User: A tryptophan on a beta strand marks this site on the large ribosomal subunit protein uL14 from Thermoproteota. How does a 72-residue minibinder meet it?

Target: MAKRGGPRTVGVPWRFHLTPGIFMNSLVNVADNSGAKVVKVIGVVGHYSKNVHRRIPGVSVGDMVVVSVQEGKPEMRKQILRAIVVRQRRPFRRPDGTWVAFEDNAVVIVTEEGQVKGTEVHGPVAMEAAQRWPQVASIATMII

Starting binder: SDDDEEAERRRLRRFEEVRRRARREGRRLGLDPKKMEVVIILLDEDPDRAEFVFRVRQEDFKRWHRYEVTLR

Predicted complex (target, then binder):
């Protein structure tokens, strides 16, 4: 039985479709046990910082973001931290032509160097995040 | 563009249908839907087929259940 949906893909750039899901001021869940529960995205670290407003302002799985803690333990509230996006609800396309979507938007809290603050992640971690950030992969219970 | 937006709307509708069918399959298997974690994978070459993957938090944490579903 021949498999369909393999490497033949329509050439639509995936990044153009991610903007509405995770954007500046978006509220996202924290999937780890660091103490934060909900954070607001206030910045993007890396190649997006200069060009976000000129082309496609969006954050996808595997990006490092700057966040402000909105809900969580009292000592963490209003802190400005870094985080890695581990899930997104808006579908994204993989190179093999498949589309993947998670049930929510979620991050894990990290240091500026990418070291995780929590010891476990609740729920799945996108393969894209785990491949870019080995420390995130080390606390993931399920990578998809 | 209008083509990109239409394709995205169609994709979102298909993902929502797969989510509904995954919940139905979970109920058929006797699973508590609140304990299912669903990841949905669609195959571009056949828009009438989709796969979904789910796990139940209170079972083997490393076991995945994979299903194919026909969309209409």
């Amino acid at each position: 039985m021949a498999k369909r949906g393999g490497p033949r893909t329509v050439g639509v750039p995936w990044r153009f479709h991610l903007t509405p899901g995770i954007f500046m001021n978006s509220l996202v869940n924290v999937a780890d046990n660091s103490g934060a529960k909900v954070v607001k995205v206030i910045g993007v670290v890396g190649h997006y910082s200069k060009n976000v407003h000129r082309r496609i302002p969006g954050v996808s799985v595997g990006d490092m973001v700057v966040v402000s803690v909105q809900e969580g333990k009292p000592e963490m509230r209003k802190q400005i931290l870094r985080a890695i996006v581990v899930r997104q609800r808006r579908p994204f396309r993989r190179p093999d032509g498949t589309w993947v979507a998670f049930e929510d938007n979620a991050v894990v809290i990290v240091t500026e160097e990418g070291q995780v603050k929590g010891t476990e992640v609740h729920g799945p971690v996108a393969m894209e995040a785990a491949q870019r950030w080995p420390q995130v992969a080390s606390i993931a219970t399920m990578i998809i | 563009s209008d083509d990109d937006e239409e394709a995205e709307r169609r994709r979102l509708r298909r993902f929502e249908e797969v989510r509904r069918r995954a919940r139905r399959e979970g109920r058929r298997l006797g699973l508590d839907p609140k304990k299912m974690e669903v990841v949905i994978i669609l195959l571009d070459e056949d828009p009438d087929r989709a796969e979904f993957v789910f796990r139940v938090r209170q079972e083997d944490f490393k076991r995945w259940h994979r299903y194919e579903v026909t969309l209409r």

Reply: All structures and binding effects here come from computation, not measurement. The binder's first strand pairs with the target strand carrying that tryptophan, W99. Its first helix lies over W99 and P91, with charged residues facing the target's R89, R90 and E103.

User: What does R55→Y do in the binder's second strand?

Reply: Predicted affinity rises, and this becomes the template. R55 packed against the target's M142, whereas the tyrosine has no steady contact. The pose shifts, but the contacts don't explain the gain.

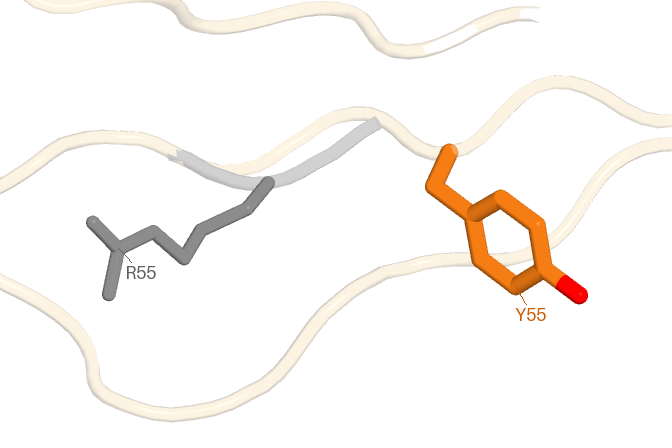
R55→Y, with the old binder overlaid on the new pose and no target residue near enough to draw; close-ups show old side chains gray, new ones orange and target residues blue. Only one of the repeated predictions is pictured each time, with dashes for its possible hydrogen bonds; the text goes by what most predictions agree on, which may be fewer bonds.

User: How about F15→L in the first helix, with W64→Y in a loop?

Reply: Predicted affinity holds level, so the template stays. In a shifted pose, L15 keeps the target's P91 and A101 but loses W99, while Y64 keeps M142 but loses I144. Binder Y55 now reaches M142, perhaps compensating.

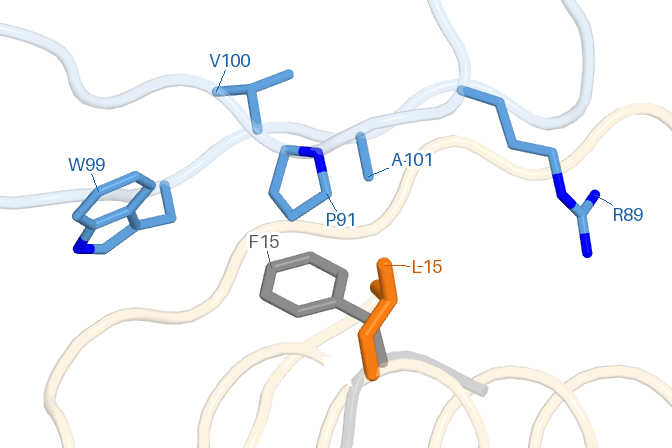
F15→L beside the target's R89, P91, W99, V100 and A101.

User: And E16→N in the helix, with L42→F in the first strand?

Reply: The pair is predicted to impair binding severely and is dropped. E16 formed a salt bridge with the target's R89, and L42 packed on W99 and hydrogen-bonded to its backbone. No reliable pose emerges, so lost charge and added bulk are both only suspects.

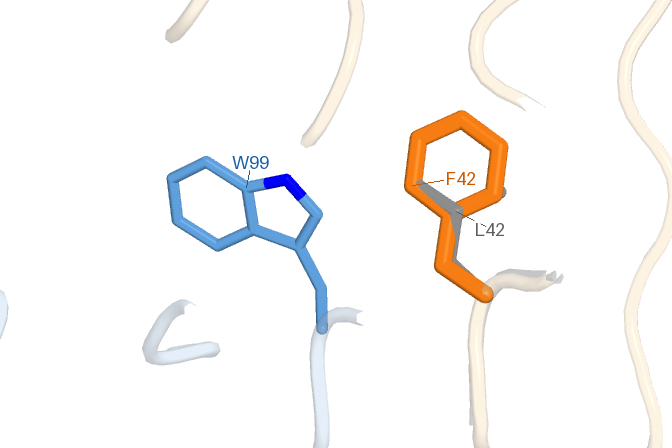
L42→F beside the target's W99.

User: What comes of L12→K, R19→Y, L42→Y and W64→R together?

Reply: Predicted affinity falls steeply, and the template stands. Charges replace hydrophobic groups that covered the target's P91, M142 and I144, while tyrosines replace the residues meeting R89, F102 and W99. Without a trustworthy pose, no single mutation can be blamed.

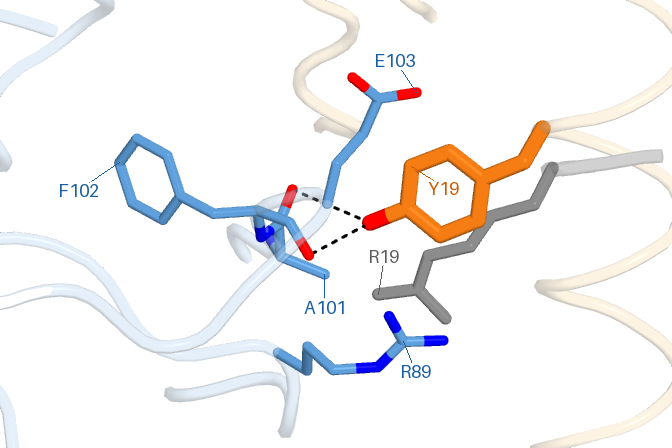
R19→Y with the target's R89, A101, F102 and E103.

User: What about E16→D, plus E45→L in the first strand?

Reply: This is predicted to stabilize the complex and becomes the template. The shorter D16 only grazes the target's R89, and L45 gives up a salt bridge with R93. Binder V38 gains a backbone hydrogen bond with E103, and W64 trades I144 for P124. Better strand pairing may outweigh the losses.

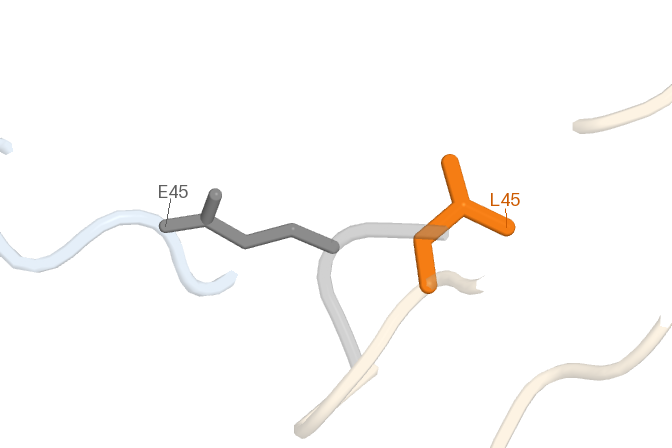
E45→L, with the old binder overlaid on the new pose and no target residue within drawing range.

User: Take S1→D at the terminus, with V38→P, I41→K and L42→A along the first strand.

Reply: Predicted affinity drops sharply, so none is kept. Proline has no amide hydrogen, and the backbone bond to the target's E103 disappears. K41 abandons V100 and sits near the like-charged R94. A42 keeps its backbone bond to W99 but loses the packing, and D1 makes no steady contact. The pose shifts, plausibly from these combined strand changes.

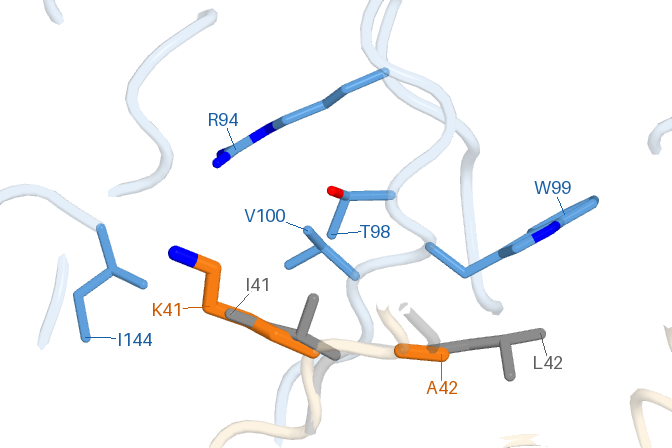
I41→K and L42→A with the target's R94, T98, W99, V100 and I144.

User: What does V38→I do alone?

Reply: It is predicted to impair binding and is set aside. Isoleucine still packs on the target's E103, but the backbone bond there is lost, as is binder L42's packing on W99. New contacts from binder Y55 to M142 and I144 apparently don't compensate.

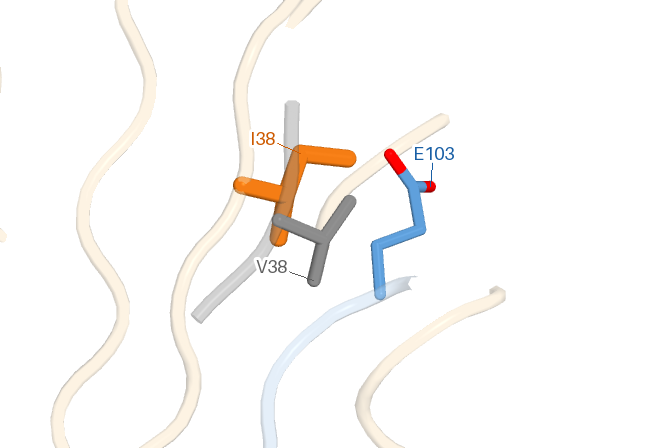
V38→I next to the target's E103.

User: And V38→I alongside D16→E, D48→E in a loop and E51→R in the second strand?

Reply: Predicted affinity rises, and all four enter the template. E16 regains the salt bridge with the target's R89, I38 keeps both packing and backbone bond with E103, and binder R19 adds a salt bridge to E103. E48 and R51 have no steady contacts. Glutamate's longer reach may help, but the trial doesn't isolate it.

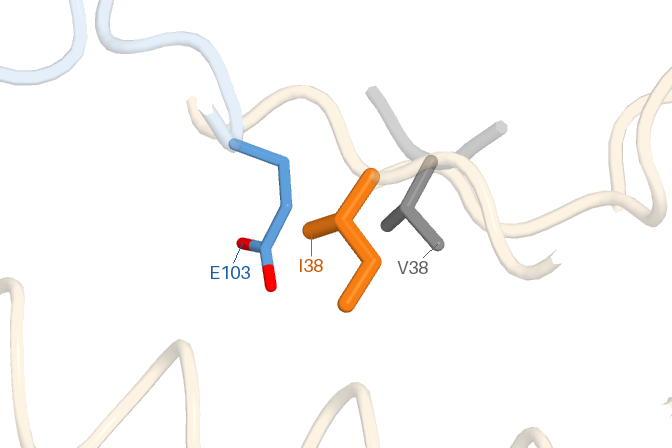
V38→I in this combination, beside the target's E103.

User: How do L12→G and E16→R fare with the strand mutations E37→L and L42→M?

Reply: They are predicted to destabilize the complex greatly and are discarded. G12 loses the target's P91, and glycine also tends to weaken helices. R16 cannot form a salt bridge with R89. L37 remains peripheral and M42 preserves the W99 contacts, so the helix mutations are the likelier cause.

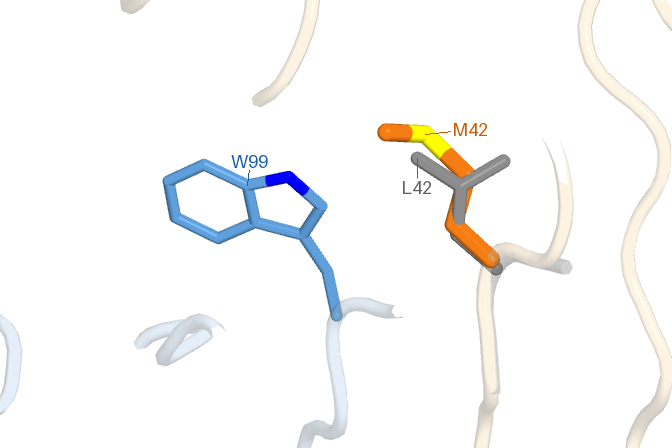
L42→M against the target's W99.

User: What of R19→M, I41→L, L42→I and R51→G?

Reply: Predicted affinity plunges, leaving the template as it is. Methionine cannot reproduce R19's hydrogen bonds to the target backbone at R89 and F102, or its salt bridge with E103. The other mutations could disturb the strands, and no dependable pose exists to separate these effects.

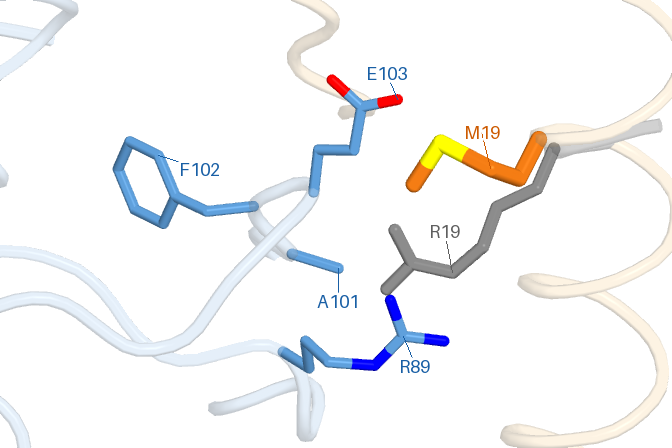
R19→M with the target's R89, A101, F102 and E103.

User: What happens with L31→F, in a binder loop?

Reply: A large fall in predicted affinity rules it out. Neither residue steadily touches the target, yet binder I38 loses its backbone bond with E103. The ring may alter the binder's own packing, though the contacts leave the size of the loss unexplained.

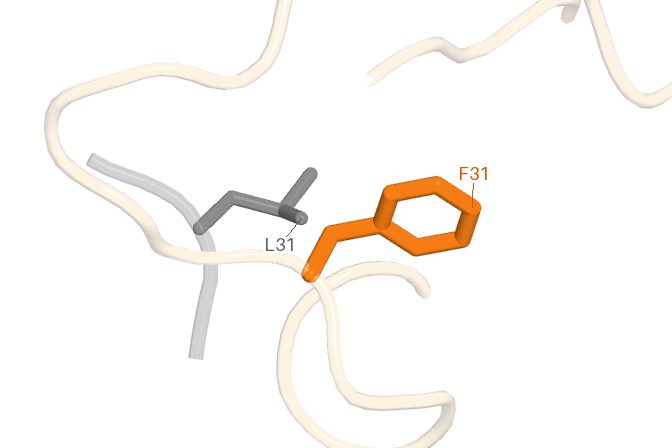
L31→F, with no target residue close enough to show.

User: And E8→W with F15→V, both in the first helix?

Reply: These are predicted to impair binding heavily and are not kept. W8 exchanges a salt bridge with the target's R90 for packing on T19, P91 and W99. V15 retains only P91, losing W99 and A101. Valine may be too short for this hydrophobic patch, or the lost salt bridge may matter more.

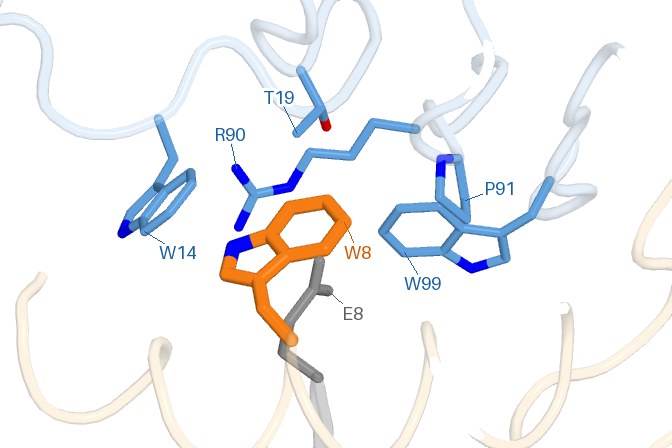
E8→W among the target's W14, T19, R90, P91 and W99.

User: What does R19→Y do by itself?

Reply: Predicted affinity falls a long way, and the template keeps arginine. Tyrosine packs on the target's E103 but loses the salt bridge and the hydrogen bonds to the R89 and F102 backbone. Arginine's long, charged hydrogen-bond donor seems to suit this spot despite the nearby positive R89.

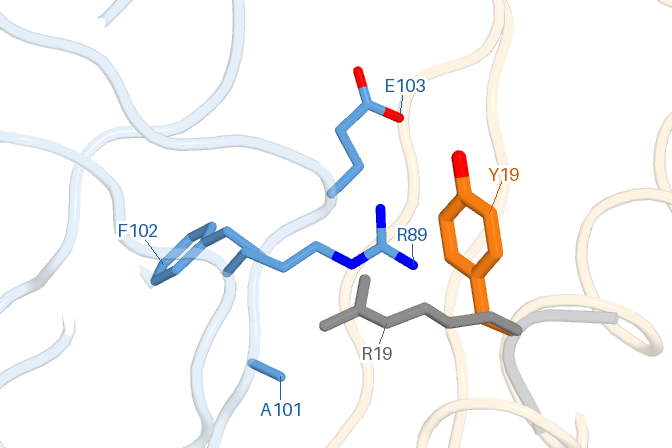
R19→Y alone, with the target's R89, A101, F102 and E103.

User: How about R11→Y, earlier in that helix?

Reply: It is predicted to destabilize the complex strongly, so R11 stays. Arginine lay against the target's W99, whereas tyrosine contacts the target's V12, P13 and F16. The pose shifts, and binder E8, L12 and F15 lose R90, P91 and W99 respectively. The ring seems to favor a competing placement.

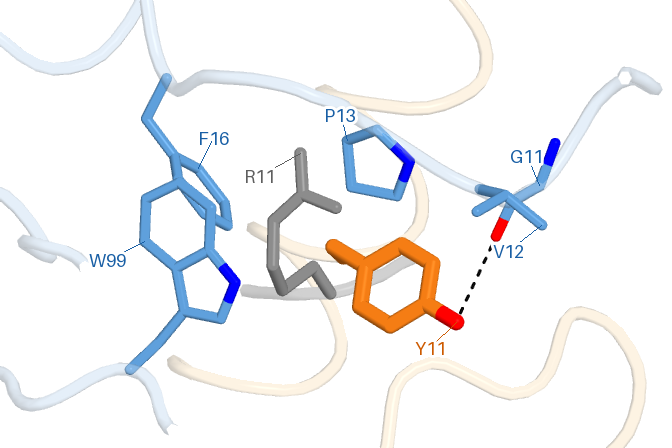
R11→Y with the target's G11, V12, P13, F16 and W99.

User: And F15→Y?

Reply: Predicted affinity falls sharply, and phenylalanine remains. In a shifted pose, Y15 leaves the target's P91, W99 and A101 for E103, and binder R11 and R19 lose W99 and R89. The hydroxyl is probably hard to bury in that nonpolar patch.

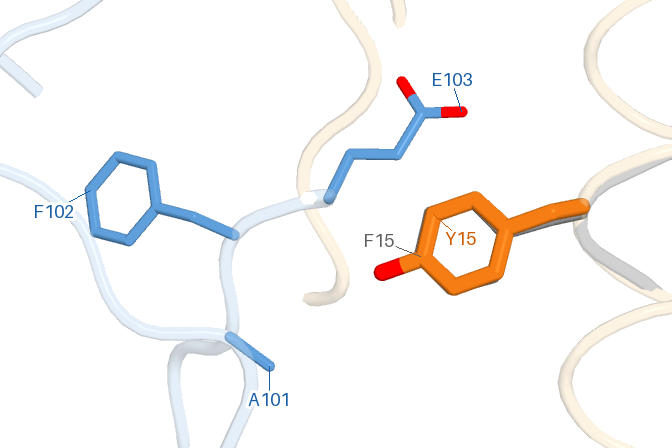
F15→Y, with the old binder overlaid on the new pose, beside the target's A101, F102 and E103.

User: What about reverting with L45→E?

Reply: The reversion is predicted to improve binding and joins the template. Leucine had no steady contact, and glutamate merely brushes the target's W99 without recovering the R93 salt bridge. A polar residue may suit this position, but contacts explain little here.

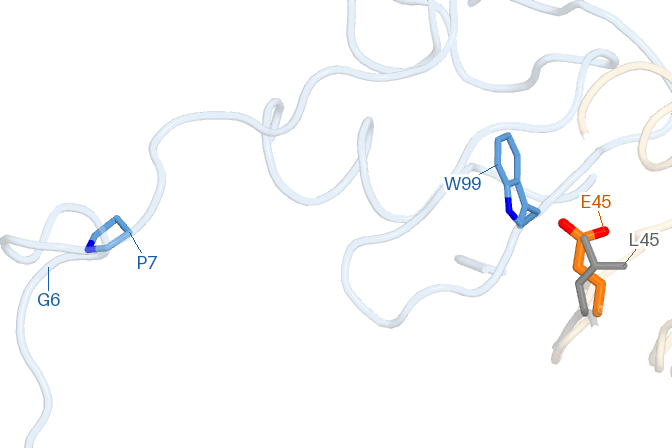
L45→E near the target's G6, P7 and W99.

User: What does R11→K change?

Reply: Predicted affinity is essentially unchanged, and the template keeps R11. Lysine also packs on the target's W99, suggesting that either long, positive side chain can lie against the ring.

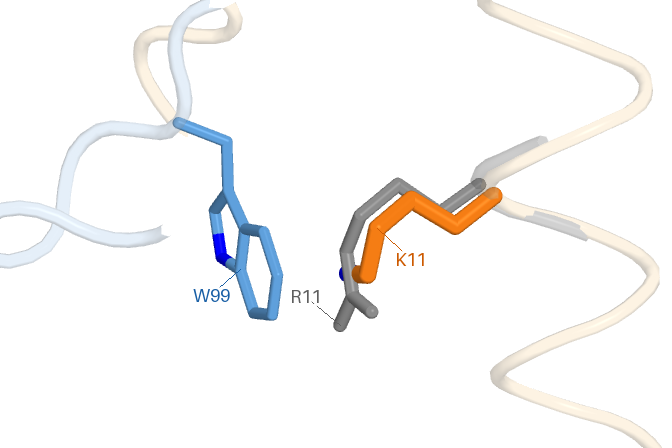
R11→K against the target's W99.

User: And D60→N, in a binder loop?

Reply: Predicted affinity stays about the same, so it isn't adopted. Both residues only skim the target's H122, and the charge appears unimportant.

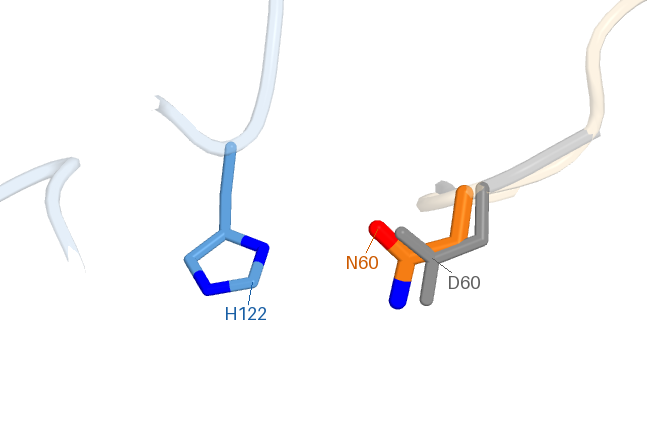
D60→N near the target's H122.

User: Which design is best overall?

Reply: The template after L45→E, which differs from the start by V38→I, D48→E, E51→R and R55→Y. Its predicted affinity is far higher, and its interface is modelled with confidence.

Final binder: SDDDEEAERRRLRRFEEVRRRARREGRRLGLDPKKMEIVIILLDEDPERARFVFYVRQEDFKRWHRYEVTLR

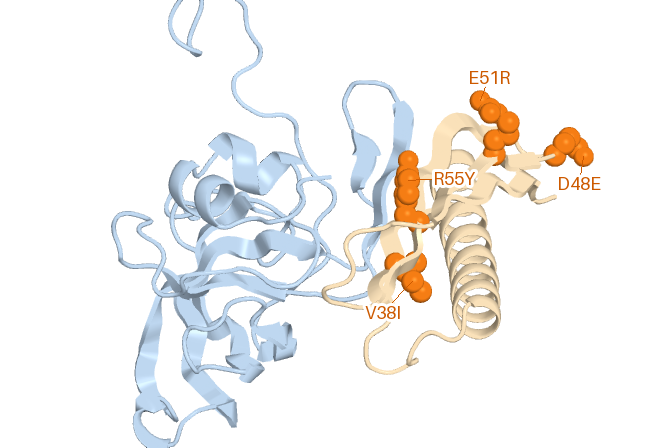
The final complex, with the target pale blue, the binder pale orange and side chains that differ from the start as orange spheres.

User: So what does this target want from a binder?

Reply: The predictions favor a strand whose positions 38, 40 and 42 pair with the target backbone at E103, A101 and W99. Its side chains are aliphatic, with V39 against F102, P124 and I144, I41 against V100, and L42 against W99. Nearby, binder W64 covers P124 and M142.

On the helix, they favor nonpolar L12 and F15 over the target's P91, arginine or lysine at 11 against W99, and glutamates at 8 and 16 facing R90 and R89. Arginines at 19 and 23 meet E103, with R19 also bonding to the target backbone.

They disfavor tyrosine at binder positions 11, 15 and 19, and phenylalanine at 31. Proline or lysine in the pairing strand, glycine at 12 and arginine at 16 also look risky, though these appear only in combinations.